Substitutions in an antibody Fv modelled against a DUF3786 protein

The starting design was an antibody Fv that sat across several loops and neighbouring strands of its target, a DUF3786 domain-containing protein from Chloroflexota. All structures and binding effects described here were computed, and none was measured.

Target sequence: MGLKDKKLVNLQEIEGAVSPHTRQIDMALKTRKEALEYVADVPKLAEFIGGKAESLGIGEDWAISKEIFPGVQVFFIFNRADDEFPSNLRVLFSGDRIKLMKGEDLAGFVILYVIHMLRYVRDSNPGKQLPEVCYRV

Starting design: VH: QVQLVQSGAEVKKPGASVKVSCKAFGYTFTKHYIHWVRQAPGQGLEWVGWIKPKDGDTRYAQKFQGRVTMTRDTSISTAYMELSRLRSDDTAVYYCARFRSRNTVYFDSWGQGTMVTVSS VL: DIQMTQSPSSVSASVGDRVTIACQASQYIDNYLNWYQQRPGKAPQLLIYAASTLQSGVPSRFSGSGSGTDFTLTINSLQPEDFATYYCQQGYSSPVTFGGGTKLEIK

Modelled complex:
Amino acid sequence: MGLKDKKLVNLQEIEGAVSPHTRQIDMALKTRKEALEYVADVPKLAEFIGGKAESLGIGEDWAISKEIFPGVQVFFIFNRADDEFPSNLRVLFSGDRIKLMKGEDLAGFVILYVIHMLRYVRDSNPGKQLPEVCYRV
Amino acid sequence: QVQLVQSGAEVKKPGASVKVSCKAFGYTFTKHYIHWVRQAPGQGLEWVGWIKPKDGDTRYAQKFQGRVTMTRDTSISTAYMELSRLRSDDTAVYYCARFRSRNTVYFDSWGQGTMVTVSS
Amino acid sequence: DIQMTQSPSSVSASVGDRVTIACQASQYIDNYLNWYQQRPGKAPQLLIYAASTLQSGVPSRFSGSGSGTDFTLTINSLQPEDFATYYCQQGYSSPVTFGGGTKLEIK
């Protein structure tokens, strides 16, 4: 089964309309998204977290998929800031085993891997003054 | 002034193939996805697929898998959609459209459309 | 795929009327909802993006609202040139999908 056949869903689709862990994910992404503006080499970021660079066709500047559990992937979708909008980082999930995952565990994996991306930002930008969040990894 | 200019109307018999071109003007061709969207007479809009001009990566709607091929030539800023094994229900206007690759995700420019008629 | 359901499928109204068109997504799409106007024989044109932001050059009688799954397009003081079909489209998830359209006929 290739990426082209995968259904991408948000956490509300997995947990139901009252999604207690959506806020946890949103806050973790919101506090860290600006650090990802310092990523110059998206394929190397993807390799660093053990994921893949993806093309989704939904206006993303970049997307990275990571298999977080056998049969379960997270897609990190990033848009750079421009003159009209701030940067944006969001996630979607896919996989034939996604229904076996608790929302708490999905949120935990999202937070783990976004922190890992920040380690890449810190390591790949020596001598630059980075957002403070990059130094708490 | 972004502009997408498509090739002219085509009349084909069932079983044939058609290749529609879409030439881009007024922007850096490799920086935006090109989507193909079709519209049968009196019907709504149906997504066919996209191509990423920078590297040629593609994605097709499931119903067109195995029958559609999307390509591009970056030297002339042109995208192509080829649909094979045509059937009468492939009769439609085929649009190319630029999908903005920024924080807002919408089709901000459309080609004029190419009518493809499939009849015996 | 995310299904986009528009209602009504058609509406007939007089010049000066207020018209409201609804669009519902089969799952949460935040504000990644766009509206297009398609006049007969023409390609669609962007009207509203991000649920509520008017594209440059669009008259202020058009407005959009909603977030999550339920969205509306409103035309205040309908004009003769507003005769068209209107489509919603989500850009939240891949692949992008369109609503079935709403045909607006002027009495």
């Amino acid at each position: 089964m290739g990426l082209k056949d995968k259904k991408l869903v948000n956490l509300q689709e997995i947990e139901g309309a009252v999604s207690p862990h959506t806020r946890q994910i949103d806050m973790a992404l919101k506090t860290r998204k600006e650090a990802l503006e310092y990523v110059a080499d998206v394929p190397k970021l993807a390799e660093f977290i053990g994921g893949k660079a993806e093309s989704l066709g939904i206006g993303e500047d970049w997307a990275i998929s990571k298999e977080i559990f056998p049969g379960v992937q997270v897609f990190f979708i990033f848009n750079r800031a421009d003159d009209e909008f701030p940067s944006n980082l969001r996630v979607l999930f896919s996989g034939d085993r996604i229904k076996l995952m608790k929302g708490e565990d999905l949120a935990g994996f999202v937070i783990l891997y976004v922190i890992h991306m920040l380690r890449y930002v810190r390591d790949s930008n020596p001598g630059k003054q980075l957002p403070e969040v990059c130094y708490r990894v | 002034q972004v502009q997408l200019v498509q090739s002219g109307a085509e009349v084909k018999k069932p079983g044939a193939s058609v290749k529609v071109s879409c030439k881009a003007f007024g922007y850096t061709f490799t920086k935006h996805y090109i989507h193909w969207v079709r519209q049968a007479p009196g019907q709504g809009l149906e997504w066919v697929g996209w191509i990423k001009p920078k590297d040629g990566d593609t994605r097709y709607a499931q119903k067109f898998q195995g029958r559609v091929t999307m390509t591009r030539d970056t030297s002339i800023s042109t995208a192509y959609m080829e649909l094979s094994r045509l059937r009468s229900d492939d009769t439609a206007v085929y649009y190319c459209a630029r999908f903005r690759s920024r924080n807002t995700v919408y089709f901000d420019s459309w080609g004029q459309g190419t009518m493809v008629t499939v009849s015996s | 795929d995310i299904q986009m359901t528009q209602s009504p499928s058609s509406v007939s109204a007089s010049v000066g009327d207020r018209v409201t068109i609804a669009c519902q997504a089969s799952q949460y799409i935040d504000n990644y909802l766009n509206w297009y106007q398609q006049r007969p024989g023409k390609a669609p044109q962007l009207l509203i993006y991000a649920a509520s932001t008017l594209q440059s050059g669009v008259p202020s009688r058009f407005s959009g609202s909603g977030s999550g799954t339920d969205f509306t397009l409103t035309i205040n003081s309908l004009q003769p040139e507003d005769f068209a079909t209107y489509y919603c489209q989500q850009g939240y998830s891949s692949p992008v999908t369109f609503g079935g359209g709403t045909k607006l006929e002027i009495k």

Antibody residues are marked HC (heavy chain) or LC (light chain) and numbered sequentially along each chain. At the start, HC Tyr33, His35, Trp50, Lys52 and Phe99 gathered around the target loop from Ser55 to Glu60. The third HC binding loop, CDR-H3, reached on toward target Asn79, Asp82 and Phe85, while the LC lay against target Leu8, Asn10, Arg90 and Leu92. This Fv served as the first working design, the best so far, on which each variant was built and against which it was judged.

HC Arg102 to Trp was predicted to be severely damaging. From CDR-H3, the arginine had formed a salt bridge with target Asp82, while its backbone hydrogen-bonded to target Gly59 and Asn79. The variant could not be placed reliably on the target, so its contacts were unknown. The large, rigid indole may have been hard to accommodate in this loop. The working design kept its arginine.

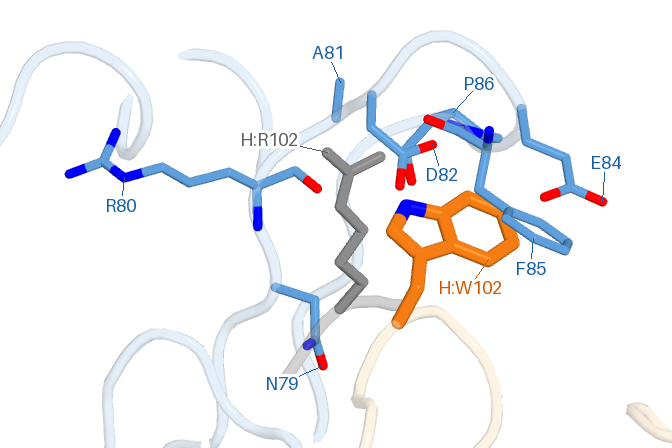
HC Arg102 to Trp, overlaid on the earlier pose, with the old side chain in gray, the new one in orange and target residues including Asn79, Asp82 and Phe85 in blue. Only one of the repeated predictions is pictured each time, with dashes for its possible hydrogen bonds; some don't hold up in repeat predictions, and the text doesn't count them.

With LC Ser94 to Pro, computed binding went up. This CDR-L3 serine had rested against target Leu56 and hydrogen-bonded to its backbone, whereas proline lay against target Leu8 and Ile58. A compact, nonpolar ring plausibly suited those aliphatic neighbours and may also have stiffened the loop. The gain came despite the loss of a hydrogen bond from HC Trp50 to target Leu56, and the variant became the working design.

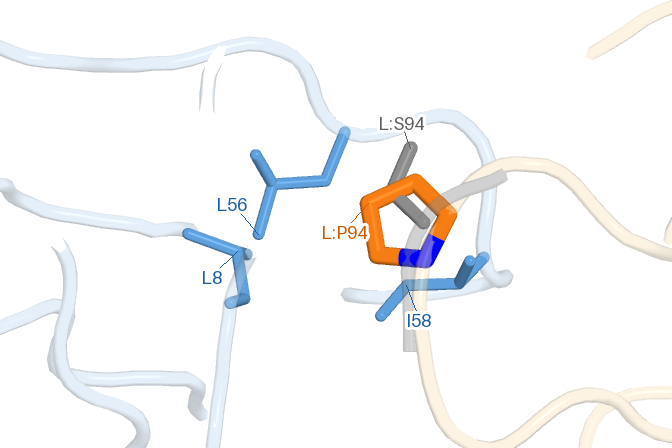
LC Ser94 to Pro beside target Leu8, Leu56 and Ile58.

LC Pro94 to Leu made the design far less likely to bind, by the model. Leucine still touched target Ile58 but no longer Leu8. Elsewhere, HC Tyr33 lost its hydrogen bonds to target Leu56 and Glu60, and new HC bonds to target Lys4 and Asp5 did not compensate. Hydrophobicity alone therefore seemed insufficient here, and proline's size or backbone constraint probably mattered. Proline stayed.

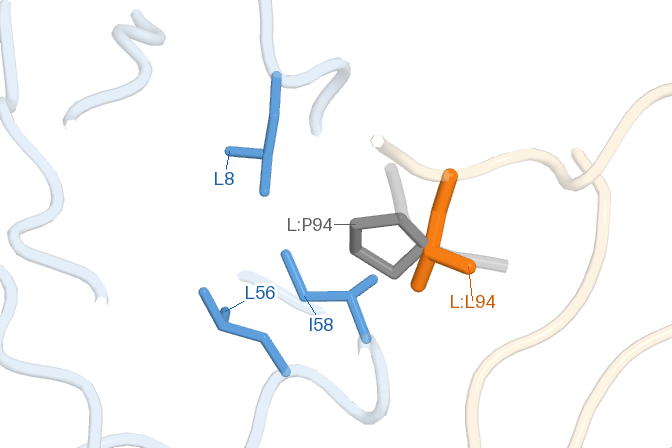
LC Pro94 to Leu with target Leu8, Leu56 and Ile58.

LC Ser93 to Val was predicted to be tolerated, with little change either way. Serine had only grazed target Leu8, Ile58 and Leu92, and valine made closer contact with both leucines. A nonpolar side chain matched that surface chemically, but the added contact brought no clear computed benefit, and the substitution was not carried forward.

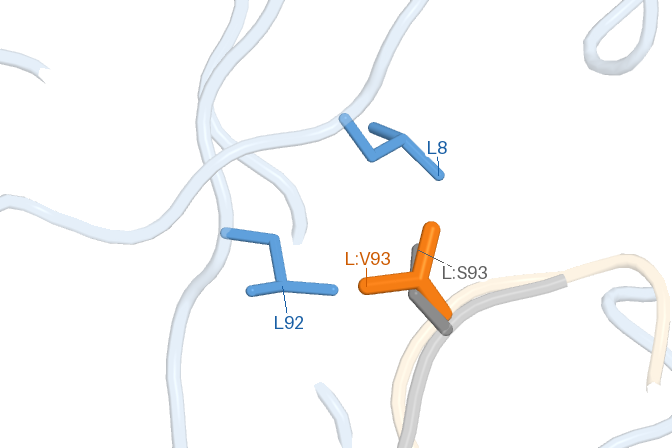
LC Ser93 to Val near target Leu8 and Leu92.

The calculation strongly favored HC Phe99 to Ile. At the base of CDR-H3, phenylalanine had touched target Ile58 and Gly59, while isoleucine touched only Ile58. Around it, however, HC Tyr33 gained contact with target Gly59, and HC Ser101 formed a hydrogen bond to target Asn79. The smaller hydrophobic side chain may have let its neighbours settle closer to the target. Although LC Tyr49 lost its bond to target Glu84, isoleucine entered the working design.

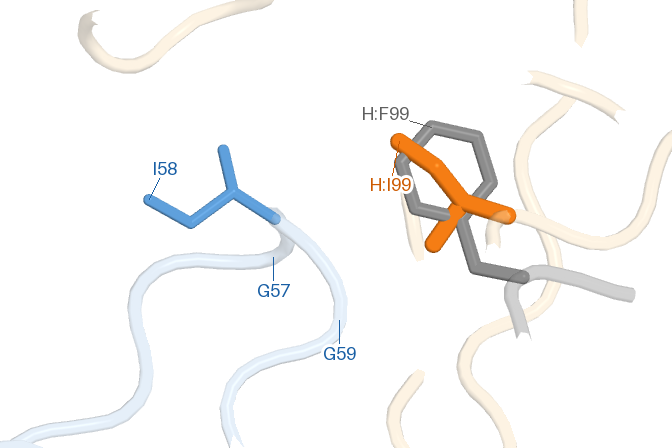
HC Phe99 to Ile against target Gly57, Ile58 and Gly59.

A variant combining HC Arg59 to Tyr, HC Ile99 to Gln and HC Ser101 to Leu sent computed binding sharply down. Tyrosine met target Leu3 and Lys4, which arginine had only brushed. Glutamine, however, gave up close contact with target Ile58, and leucine could not reproduce serine's hydrogen bond to target Asn79. HC Tyr33 also lost its bonds to the target backbone. A looser hold around target Ile58 was a likely cause, though no single substitution could be blamed. None was kept.

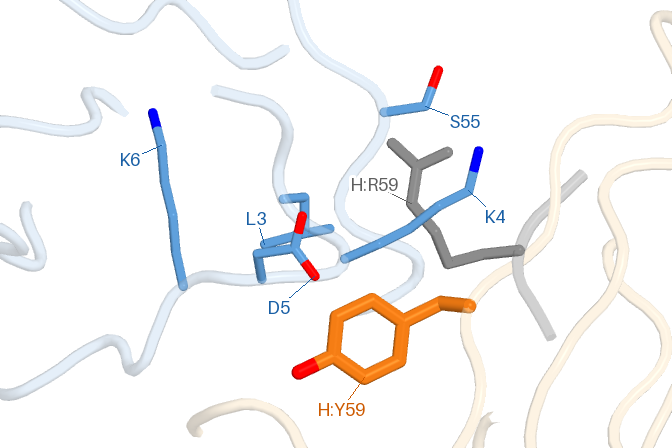
HC Arg59 to Tyr near target Leu3, Lys4 and Asp5.

HC Tyr33 to Leu was strongly disfavored by the calculation. This CDR-H1 tyrosine had lain along target Gly57, Gly59 and Glu60, hydrogen-bonding to Glu60 and to the backbone of Leu56 and Gly57. Leucine retained only the contact with Gly57, and HC Ile99 came away from target Ile58. Glycines leave a loop's backbone exposed, which probably suited a flat ring bearing a hydroxyl. Leucine offered neither feature, and tyrosine remained.

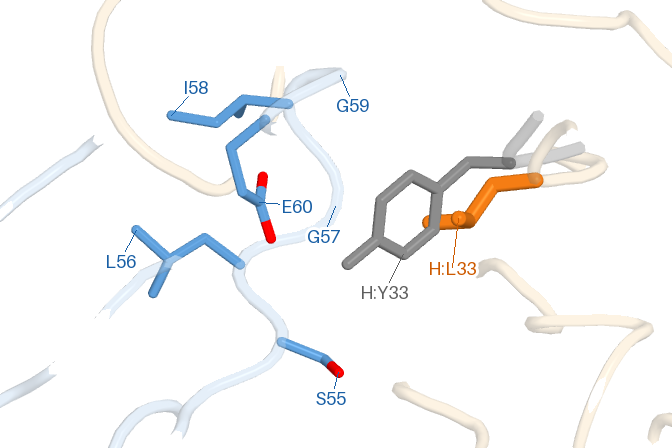
HC Tyr33 to Leu along the target loop from Ser55 to Glu60.

Together, HC Arg59 to Asp, LC Tyr92 to Phe and LC Ser93 to Ile were predicted to be advantageous. Aspartate formed a salt bridge with target Lys4, where arginine had offered a like charge and little contact. Phenylalanine lost tyrosine's hydrogen bond to target Asn10, but stayed against Asn10 and Leu92, added Val9 and kept the backbone bond to Arg90. Isoleucine traded serine's bond to the backbone of target Leu8 for nonpolar contact with Leu8 and Ile58.

The pose also shifted, with HC Arg102 losing its salt bridges to target Asp82 and Glu84 and HC Arg100 gaining one to Glu84. Better charge matching and hydrophobic fit may both have contributed, but their shares could not be separated. All three substitutions passed into the working design.

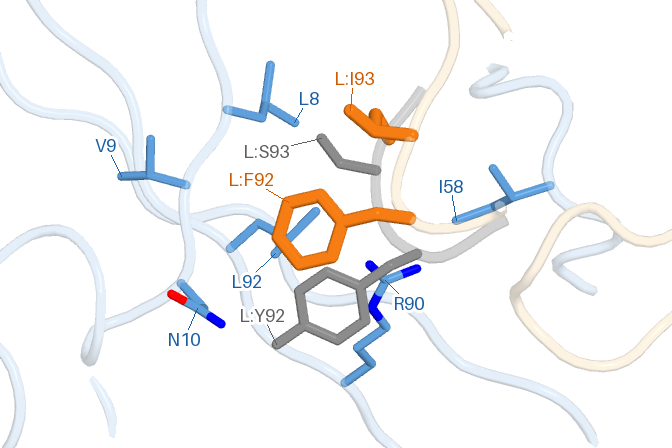
LC Tyr92 to Phe and LC Ser93 to Ile among target Leu8, Val9, Asn10, Ile58, Arg90 and Leu92.

HC Arg102 to Tyr left computed binding about level. In the shifted pose, arginine had hydrogen-bonded to target Asn79 and the backbone of Arg80 and Pro86, and had leaned on Phe85. Tyrosine kept the Pro86 bond and spread across Asn79, Phe85, Pro86 and Asn88. Ring contacts apparently made up for the lost bonds, so a positive charge seemed dispensable here. The working design was unchanged.

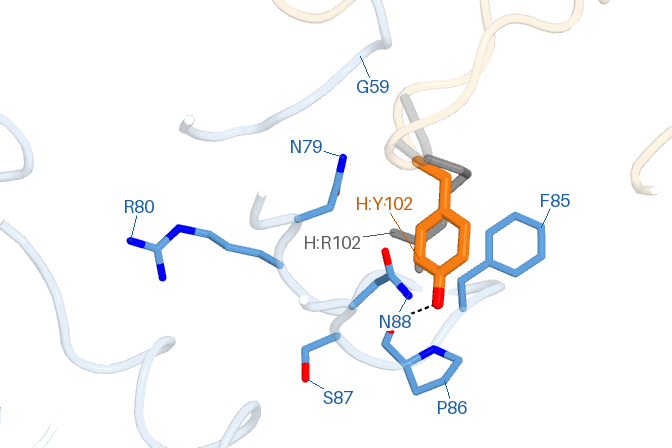
HC Arg102 to Tyr beside target Asn79, Phe85, Pro86 and Asn88.

By the model, HC Thr104 to Val made binding less likely. Both residues formed the same backbone-to-backbone hydrogen bond with target Ile58, so the contacts did not explain the drop. Valine resembles threonine in shape but lacks its hydroxyl, which suggested a preference for polarity at this CDR-H3 position. Threonine was retained.

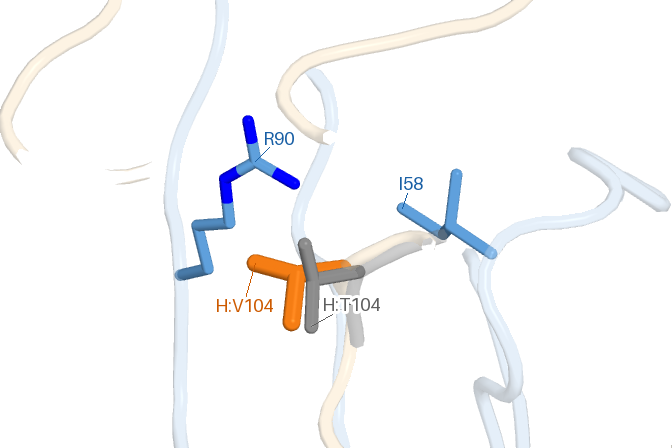
HC Thr104 to Val with target Ile58 and Arg90.

HC Thr104 to Glu was neither favored nor disfavored by the calculation. The backbone bond to target Ile58 persisted, and the carboxylate gained no salt bridge with nearby target Arg90. The result fitted a position that bonded through its main chain and accepted polar side chains of different lengths. Glutamate was not adopted.

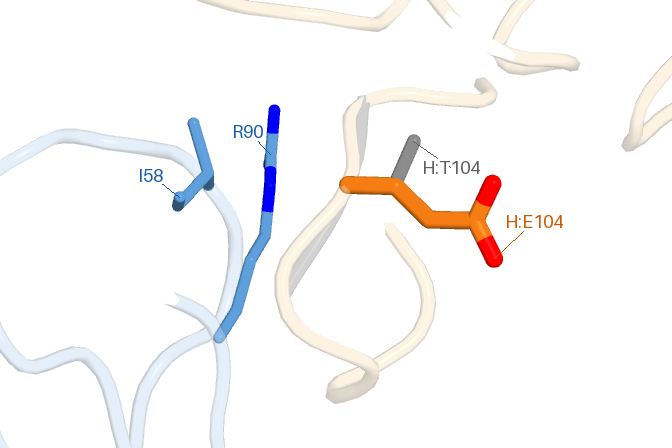
HC Thr104 to Glu with target Ile58 and Arg90.

HC Tyr33 to Asn, HC Lys52 to Thr and LC Gln27 to Tyr, made together, were predicted to be highly damaging. Asparagine scarcely reached the target loop that tyrosine had held, and threonine lost lysine's hydrogen bond to target Ser55. In CDR-L1, the new tyrosine exchanged a bond to the backbone of target Leu8 for contact with Lys7 and Glu13. Given the earlier leucine variant, removing HC Tyr33 probably contributed, although its effect was not isolated here. The variant was set aside.

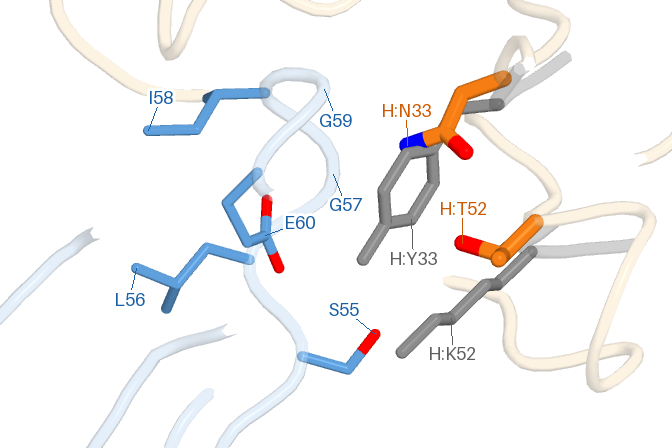
HC Tyr33 to Asn and HC Lys52 to Thr facing target Ser55 through Glu60.

When HC His35 to Gln, HC Thr104 to Phe and LC Ile93 to Trp were combined, computed binding fell steeply. Glutamine preserved the hydrogen bond to the backbone of target Gly57, and phenylalanine preserved the backbone bond to target Ile58. Tryptophan touched target Leu8, Leu56, Phe75 and Leu92 but lost isoleucine's contact with Ile58. These contacts did not readily explain so large a fall. Excess bulk at LC 93 or lost polarity at HC 104 were possibilities, and the working design stood.

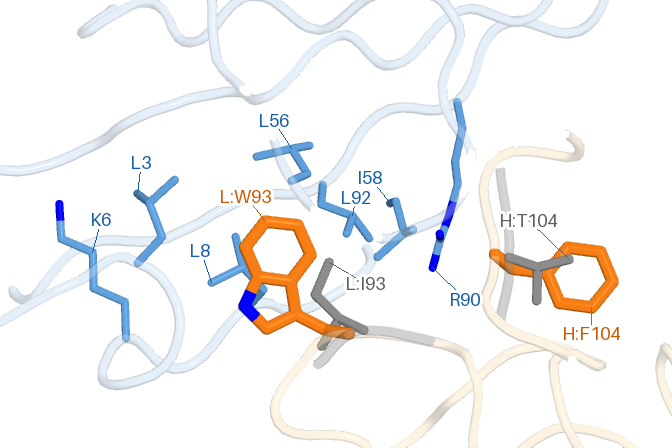
LC Ile93 to Trp and HC Thr104 to Phe among target Leu8, Leu56, Ile58, Arg90 and Leu92.

HC Arg102 to Ile was predicted to be tolerated. Isoleucine kept the contact with target Phe85 but none of arginine's hydrogen bonds. As with tyrosine, this suggested that those bonds added little net benefit in this pose and that covering Phe85 might suffice. Tryptophan had been tried before the pose shifted, so it was not strictly comparable. Arginine stayed in place.

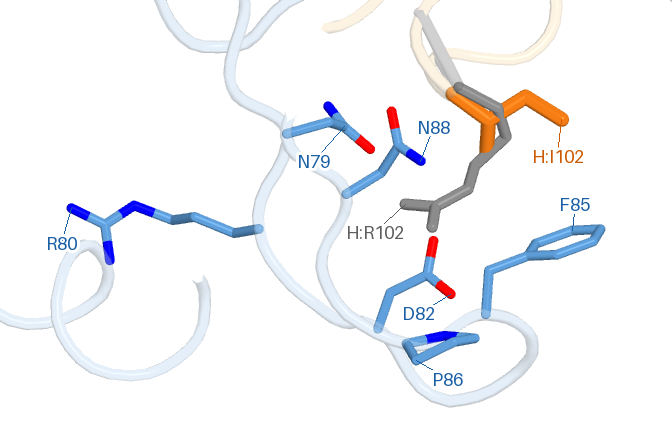
HC Arg102 to Ile near target Asn79, Arg80, Phe85 and Pro86.

With HC Ser101 to Thr, the design was about as likely to bind as before, by the model. Threonine maintained the backbone hydrogen bond to target Asn79 but lost serine's contact with target Gly59. Either small hydroxyl-bearing residue seemed to serve, and the working design kept serine.

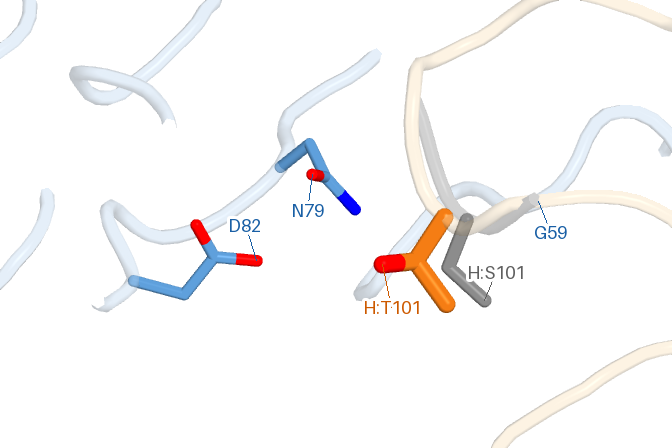
HC Ser101 to Thr beside target Gly59, Asn79 and Asp82.

HC Ile99 to Phe, a return to the starting residue, was strongly disfavored by the calculation. Both side chains touched target Ile58 and Gly59, but with phenylalanine present, HC Tyr33 lost its hydrogen bonds to target Leu56, Gly57 and Glu60. This supported the inference that the larger ring acted indirectly, by disturbing its neighbour's fit. Isoleucine was retained.

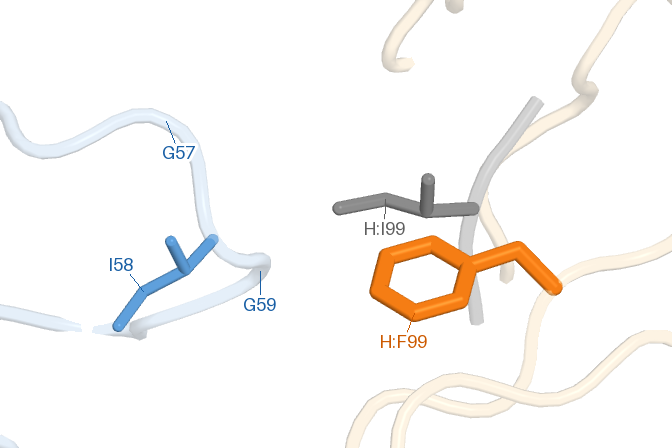
HC Ile99 to Phe against target Gly57, Ile58 and Gly59.

The combination of HC Tyr33 to Lys, HC Trp50 to Gln and LC Gln27 to Asn was far less likely to bind, by the model. The two aromatic residues had covered much of the target loop from Ser55 to Glu60, and LC Gln27 had bonded to the backbone of target Leu8. No dependable placement emerged from which to read new contacts. Replacing both rings with flexible, polar chains plausibly removed the surface that supported the loop, and none of these substitutions was kept.

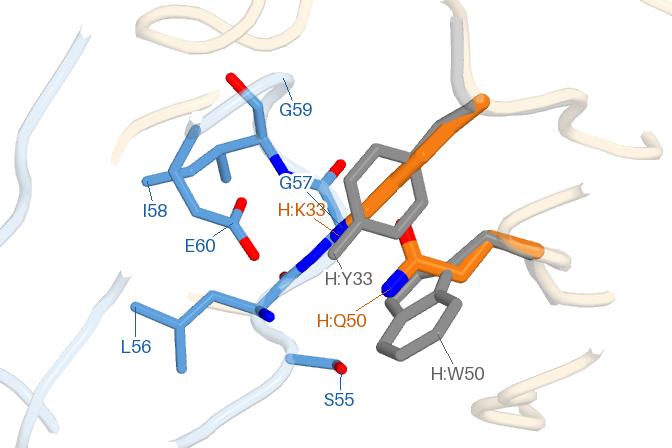
HC Tyr33 to Lys and HC Trp50 to Gln, overlaid on the earlier pose, with target Ser55 through Glu60.

The best design overall carried HC Arg59 to Asp, HC Phe99 to Ile, LC Tyr92 to Phe, LC Ser93 to Ile and LC Ser94 to Pro. By the model it was far more likely to bind than the starting design, and its interface was predicted with confidence.

Final design: VH: QVQLVQSGAEVKKPGASVKVSCKAFGYTFTKHYIHWVRQAPGQGLEWVGWIKPKDGDTDYAQKFQGRVTMTRDTSISTAYMELSRLRSDDTAVYYCARIRSRNTVYFDSWGQGTMVTVSS VL: DIQMTQSPSSVSASVGDRVTIACQASQYIDNYLNWYQQRPGKAPQLLIYAASTLQSGVPSRFSGSGSGTDFTLTINSLQPEDFATYYCQQGFIPPVTFGGGTKLEIK

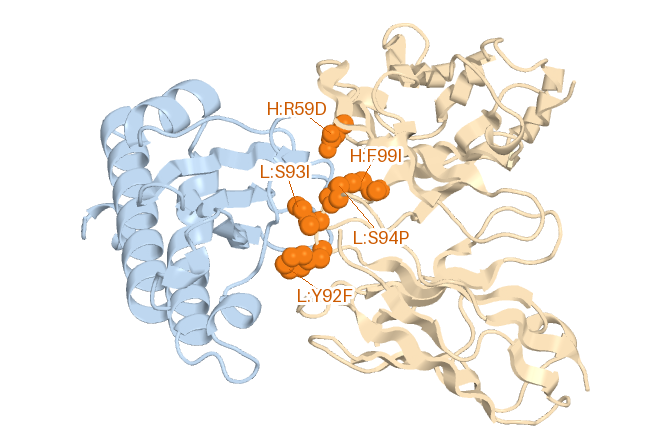
The whole final complex, with the target in pale blue, the binder in pale orange and side chains that differ from the start as orange spheres.

Above all, the predictions favored a close fit around the target loop from Ser55 to Glu60. That meant tyrosine at HC 33, offering both a ring and hydrogen bonds, and a moderately sized aliphatic residue, isoleucine, at HC 99. HC His35, Trp50 and Lys52 also lined this loop, though none was tested alone. Against target Leu8, Ile58 and Leu92, the predictions favored a nonpolar CDR-L3 with proline at LC 94. Phenylalanine at LC 92 and isoleucine at LC 93 were favored as a set with aspartate at HC 59, opposite target Lys4.

The calculation left more freedom further along CDR-H3, accepting serine or threonine at HC 101, arginine, tyrosine or isoleucine at HC 102, and threonine or glutamate at HC 104. It disfavored every variant that replaced HC Tyr33, along with phenylalanine at HC 99, leucine at LC 94, valine at HC 104 and, in the starting design, tryptophan at HC 102. Added contacts elsewhere did not rescue computed binding when HC Tyr33 lost its hydrogen bonds to the target loop.